# Mutating a minibinder against a pentapeptide repeat protein

The target, a pentapeptide repeat-containing protein from unclassified Synechococcales: MRASHPLQERKLQERIVTFLQQYASGTRVFTRVVMRNNQPVVSGPDLQGANLSGTDLEDIVLNGANLPQTNFSWANLQGADLCETNLASGNFWHAKLGQAKLKGAKLGAAFLVGADLTGAQLAGADLSYANLKDAILNGTDLDGAILTQAVMPDGSLHD

The starting minibinder, 70 residues long: QIRIFNVIVEYNEDTSEDNDIKAILIALEIEKSYLQRKVKKSNDPEEIKELKEKIEEIKEEYEELKKELE

Predicted complex (target, then binder):
């Protein structure tokens, strides 16, 4: 749980503003490769809990980003690369995720109600306890995805 | 730090040479995937040509570096 300290909240808002300014200027690749314990790992922005509702982030590259509890409701994430991204408990209400790459993404308990996932690649993604009611899954690749206790588009529970 | 096209790779002095190479290989795959997406969306033949040339450059660099892990 993030601290409610005003300084930490202002620092998050500054990171959000910088992030959105970079995207608006044409930057699309926000992923870095960093060394952790002498091993290369994919790392991306840490925007936990950010409000990114309604933003245009088409084709953004966010592999390895830390985005749990982030509000992406109504966001345009068409074609985004979100492979291996932490999106746990994220809000994707009516988000556009068509053709997004979400292989291995952590989407546990994510709220995906009404999201458009047409042609999205969710192979190996963790969708445990996610809510996919009314989500559009036309052509969506769910091979190997973990759907334990997810609410499926028709409202049924996956075990 | 080193920039591999659009991807930043952050080194430190404690990593092995093999892990430095692996980091660059990961960055090349990320860049290739991004450029391939741009090719699919482009309607400009000159842009497509430039992007495909960059993709081929990435493929060549990838194969050369991969040999150093062997």
């Amino acid at each position: 749980m993030r601290a409610s300290h005003p300084l930490q909240e202002r620092k998050l808002q500054e990171r959000i503003v910088t992030f959105l300014q970079q995207y608006a200027s044409g930057t699309r690749v926000f992923t870095r490769v960093v060394m952790r314990n002498n091993q290369p790992v994919v790392s991306g922005p840490d925007l936990q809990g950010a409000n990114l509702s309604g933003t245009d982030l088409e084709d953004i590259v966010l592999n390895g980003a830390n985005l749990p509890q982030t509000n992406f409701s109504w966001a345009n994430l068409q074609g985004a690369d979100l492979c291996e991204t932490n999106l746990a408990s994220g809000n994707f209400w009516h988000a556009k995720l068509g053709q997004a790459k979400l292989k291995g993404a952590k989407l546990g308990a994510a709220f995906l109600v009404g999201a458009d996932l047409t042609g999205a690649q969710l192979a190996g993604a963790d969708l445990s306890y996610a809510n996919l009611k009314d989500a559009i899954l036309n052509g969506t690749d769910l091979d190997g995805a973990i759907l334990t206790q997810a609410v499926m588009p028709d409202g049924s529970l996956h075990d | 730090q080193i920039r591999i096209f659009n991807v930043i790779v952050e080194y430190n002095e404690d990593t092995s040479e093999d892990n430095d190479i692996k980091a660059i290989l990961i960055a090349l795959e990320i860049e290739k995937s991004y450029l391939q997406r741009k090719v699919k969306k482009s309607n400009d033949p000159e842009e497509i040509k430039e992007l495909k040339e960059k993709i081929e450059e990435i493929k060549e660099e990838y194969e050369e570096l991969k040999k150093e892990l062997e």

The site combines target strand residues, including R32 to M35, P40 and V42, with nearby loops. The binder's second strand pairs with the backbone of target V33. Its first helix runs across target P40 and V42 toward loops bearing V29, E58, D59 and K101.

Every structure and verdict here comes from prediction, with no affinity measured. Each mutant is built from and compared with the best design so far, called the reference.

## E10W and K22W

What verdict would you give E10W with K22W? Very unfavourable: predicted binding drops sharply, and no reliable complex emerges. In the reference, binder E10 forms a salt bridge with target R32, lies against V34 and hydrogen-bonds to V33 backbone to backbone. Binder K22, in the first helix, only grazes target P40. Tryptophan cannot replace that salt bridge, though either bulky ring could be responsible.

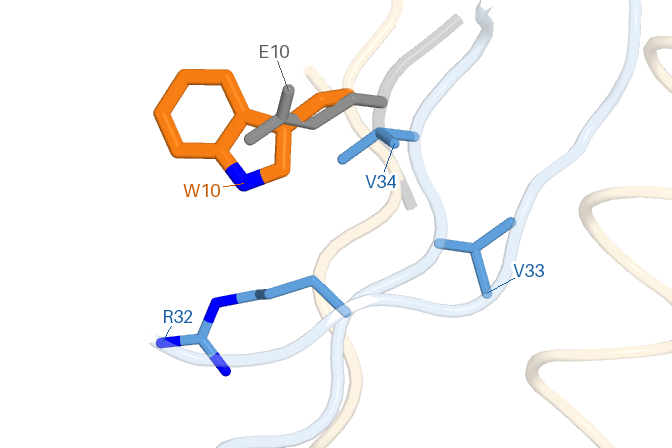
E10W beside target R32, V33 and V34, with the old side chain gray, the new one orange and target residues blue. Each close-up shows one of several predicted models, with close polar atoms joined by dashes; a bond that most other predictions lack is treated as absent in the text.

## I8Q and T15M

Do I8Q and T15M bring about stronger binding? No, predicted binding weakens. On the binder's strand, Q8 keeps the isoleucine's contact with target R32 and backbone bond to V33. In the following loop, M15 loses the threonine's hold on target M35 and N38. Binder R37 also gives up its salt bridge with target D59 and approaches the like-charged K101. The lost loop contacts may matter, but neither mutation is isolated.

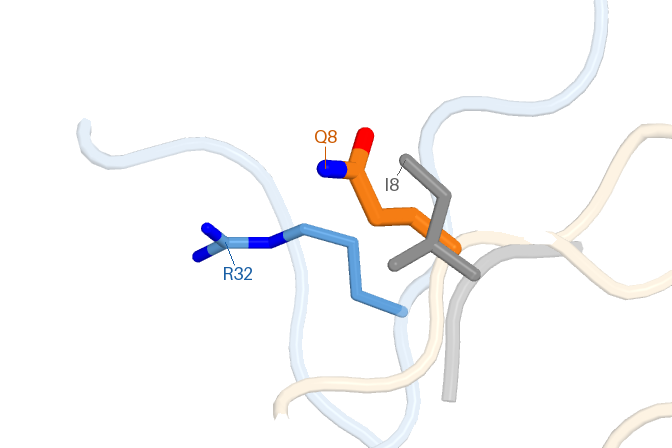
I8Q beside target R32.

## V7W and E10I

Is binding lost with V7W and E10I? Yes, predicted binding declines steeply, leaving no dependable pose. Binder V7 only brushes target V29, T31 and V33, and tryptophan may not fit there. Isoleucine suits a strand but offers target R32 no negative charge. Either could explain the result.

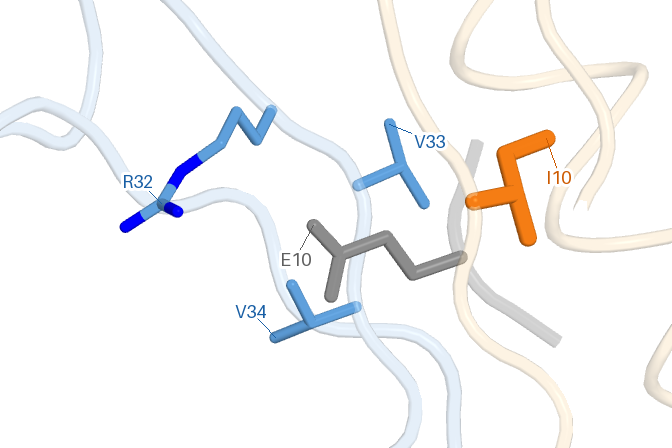
E10I beside target R32, V33 and V34.

## K41S

Can K41S be regarded as beneficial? No, it is predicted to be inconsequential. Binder K41, in the first helix, forms salt bridges with target E58 and D59, whereas serine hardly reaches D59. Exposed salt bridges often contribute little, since water competes for both charges, and that may apply here.

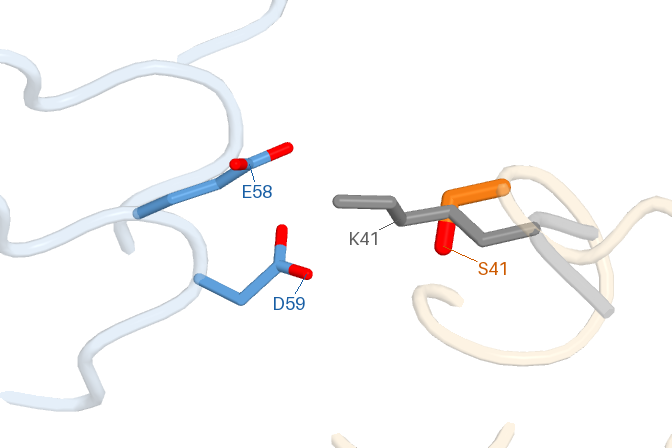
K41S beside target E58 and D59.

## E10D and Y34P

How would you judge E10D with Y34P? Strongly unfavourable: modelled binding falls, and the binder finds no convincing placement. Aspartate keeps the charge but may be too short for target R32. Proline removes the binder ring that rests against target R28, V29 and V61, and probably distorts the first helix.

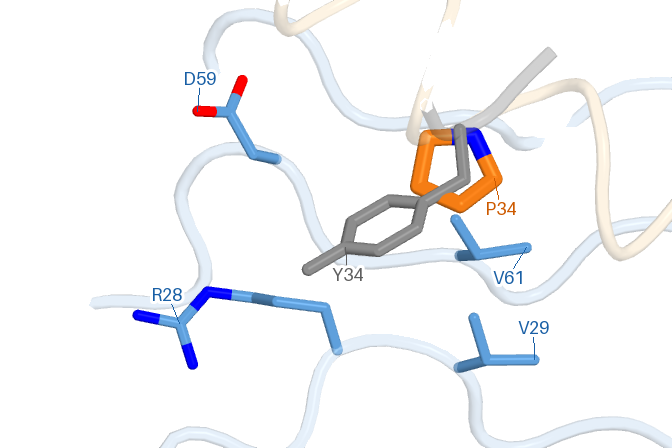
Y34P beside target R28, V29, D59 and V61.

## I8P

Does I8P strengthen binding? No, predicted binding weakens greatly, with no trustworthy pose. Binder I8 leans against target R32 and bonds to the backbone of V33. Glutamine preserved both contacts, but proline lacks an amide hydrogen and restricts the backbone, so it probably disrupts the strand pairing.

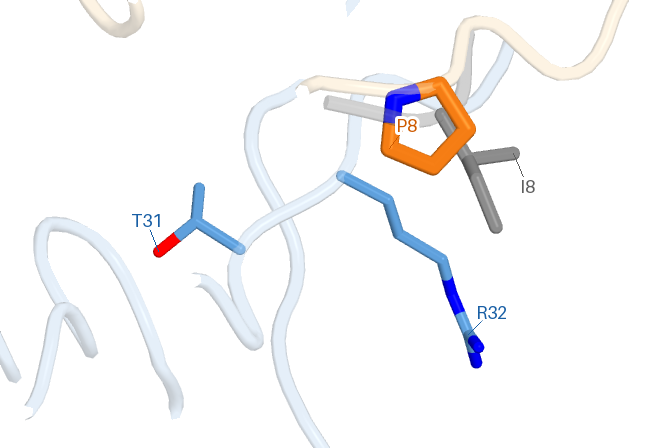
I8P beside target T31 and R32.

## N6E

Does N6E cost binding? Yes, predicted binding declines. This binder loop residue touches target V29 both before and after. Elsewhere, binder V9 loses target V33, and binder K41 loses its bridge to E58. Binder R37 trades its bridge to target D59 for backbone bonds to G79 and Q99, close to positive K101. The cost may lie in this wider rearrangement.

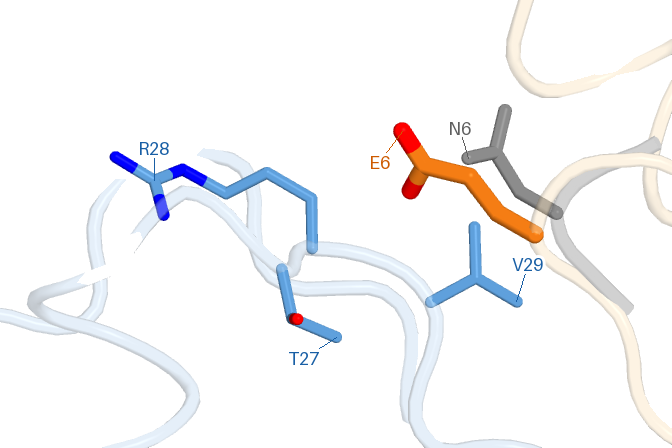
N6E beside target T27, R28 and V29.

## N12D

Is N12D helpful for engaging the target? No, it makes no real predicted difference. Binder loop residue N12 skims target M35 and N38, and aspartate makes no lasting contact. Binder R37 again loses its bridge to target D59, moving toward G79 and K101. That shift alone therefore seems insufficient to explain the earlier declines.

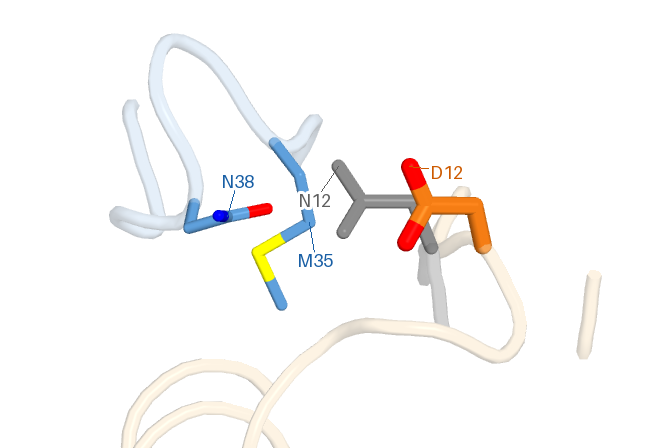
N12D beside target M35 and N38.

## K22R

What verdict does K22R deserve? Neutral: predicted binding is flat. Both side chains are long and positive, and both only graze target P40 from the binder's helix, so little changes.

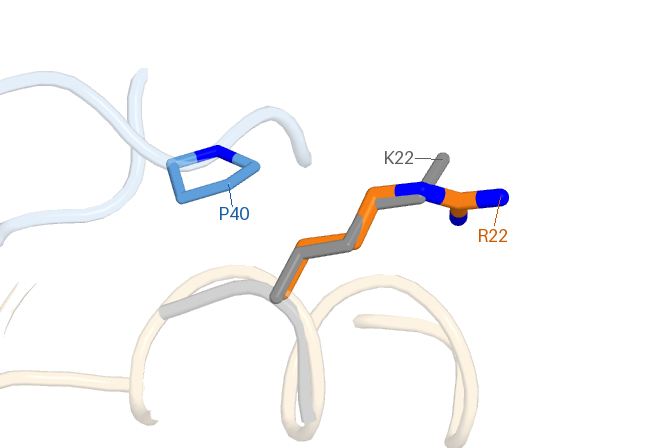
K22R beside target P40.

## E10R

Does E10R bring about stronger binding? No, predicted binding is far weaker, and no reliable complex forms. The binder's salt-bridge partner for target R32 becomes a like charge, which would be expected to repel it. This single mutation shows that position 10 matters in its own right, and every mutant that replaces its glutamate has fared very poorly.

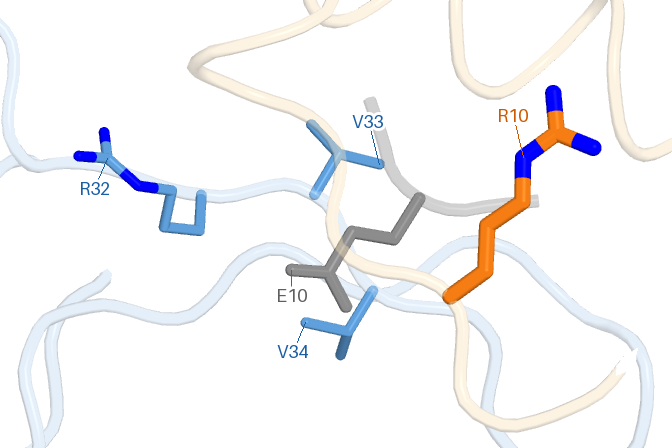
E10R beside target R32, V33 and V34.

## F5G and N6E

Is binding lost with F5G and N6E? No, the prediction is a gain. Binder position 5 has no steady contact as either residue, and E6 touches target V29 just as the asparagine does, so the contacts do not explain it. Since N6E alone was detrimental, glycine changes the outcome, perhaps by freeing the loop to accommodate glutamate. F5G is not tested alone. Both mutations enter the reference.

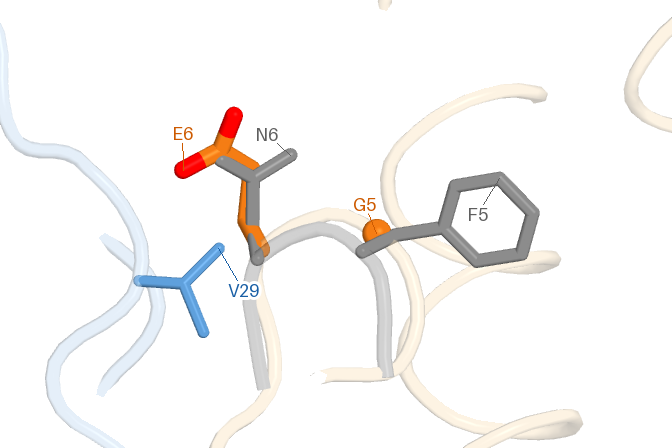
N6E and F5G, with target V29.

## R37H

Can R37H be regarded as beneficial? Yes, it is predicted to improve binding. From the binder's helix, arginine forms a salt bridge with target D59 and touches G79. Histidine hydrogen-bonds to D59 and nestles against both residues. A compact, mostly uncharged ring may better suit a spot so near target K101, which arginine approached in several mutants. R37H is carried forward.

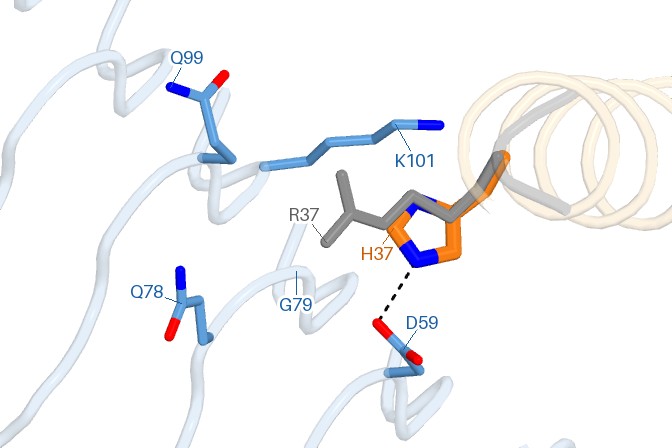
R37H beside target D59, Q78, G79, Q99 and K101.

## N19R and S33L

What would you make of N19R with S33L? Very unfavourable: predicted binding plunges, with no credible pose. Binder N19 hydrogen-bonds to the backbone of target N38 and touches P40, while binder S33 hydrogen-bonds to target K101. Arginine may be too long for the first role, and leucine's side chain cannot fill the second. Their separate effects are unknown.

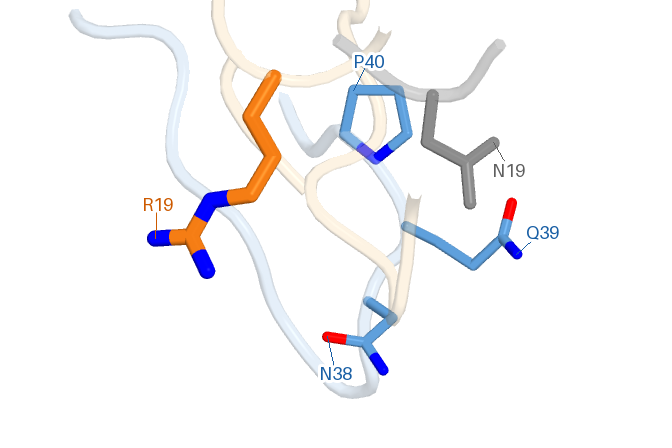
N19R, laid onto the earlier design's pose, beside target N38, Q39 and P40.

## V9Y and Y34F

Do V9Y and Y34F give stronger binding than the reference? No, predicted binding is much weaker, and the placement becomes uncertain. Binder V9 sits against target V33, where tyrosine may crowd the paired strands. Binder F34 retains a ring for target R28, V29 and V61 but lacks the hydroxyl. Crowding is plausible, yet Y34F cannot be cleared.

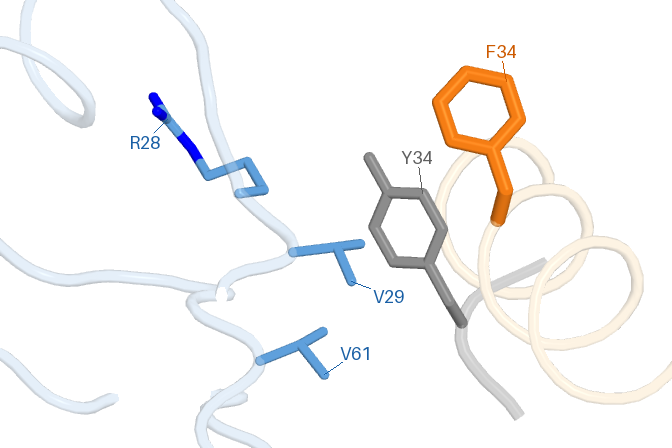
Y34F, laid onto the earlier design's pose, beside target R28, V29 and V61.

## D14P

Is binding lost with D14P? No, modelled binding increases. Like the aspartate, this binder loop proline scarcely meets target N38. However, binder N12 gains a hydrogen bond to the backbone of target M35, and binder E6 gains bonds to those of R28 and V29. Binder E10 and I30 lose contact with target V34 and V42, respectively. Proline may stiffen the loop in a useful shape, and D14P joins the reference.

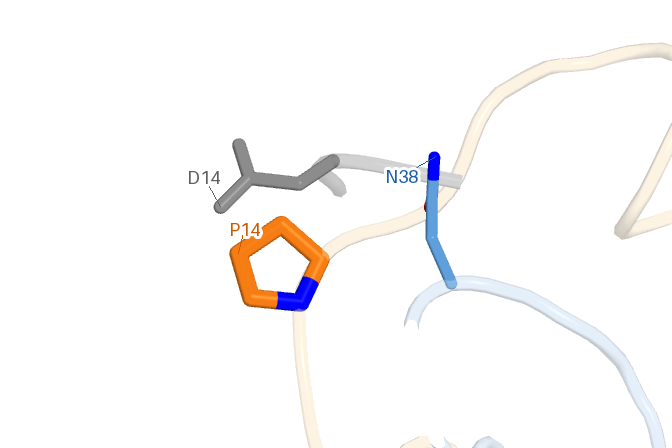
D14P beside target N38.

## E50D

Does E50D benefit engagement of the target? No, predicted binding is essentially unchanged. Position 50 lies in the binder's second helix, where neither acidic side chain makes steady target contact.

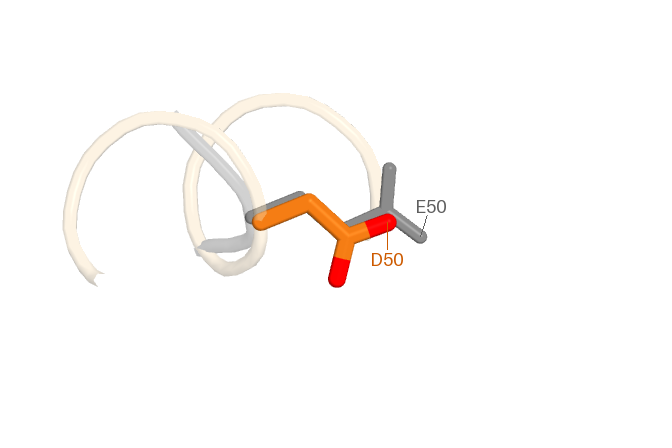
E50D, with no target residue close enough to be drawn.

## What this target wants from a binder

The best design carries F5G, N6E, D14P and R37H, and is predicted to bind far better than the start, with a confidently modelled interface.

Its sequence: QIRIGEVIVEYNEPTSEDNDIKAILIALEIEKSYLQHKVKKSNDPEEIKELKEKIEEIKEEYEELKKELE

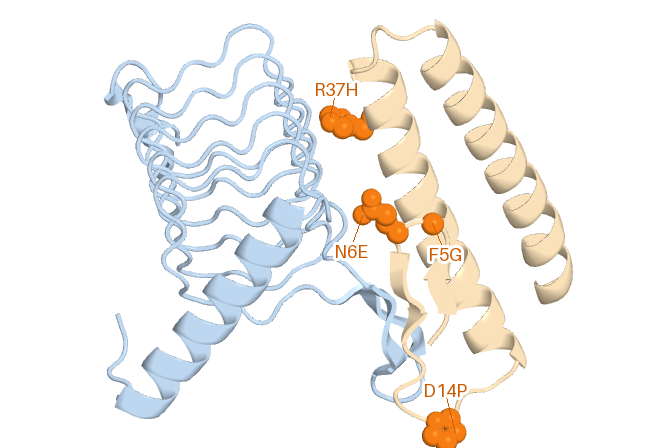
The final complex, with the target pale blue, the binder pale orange and side chains that differ from the start as orange spheres.

The predictions favor a binder strand paired with target V33 through the backbones of positions 8 and 10, with glutamate at 10 facing target R32. Proline at 8 and a positive charge at 10 are the clearest things to avoid. Bulky aromatics at 7 and 9 are suspect, though tested only alongside other mutations.

In the binder's loops, the predictions favor glutamate at 6 when glycine precedes it, and proline at 14. Binder Y11, N12, E13 and T15 then gather around target M35.

Along the binder's first helix, the best model places nonpolar A23 and I26 against target P40, and Y34 against target R28, V29 and V61. It uses small polar side chains at 19 and 33 to bond with target N38 and K101. These are sensible to retain, though none is tested singly. At binder position 37, the predictions prefer histidine to arginine beside target D59. The salt bridges from binder K41 appear dispensable, and positions 22 and 50 tolerate conservative swaps.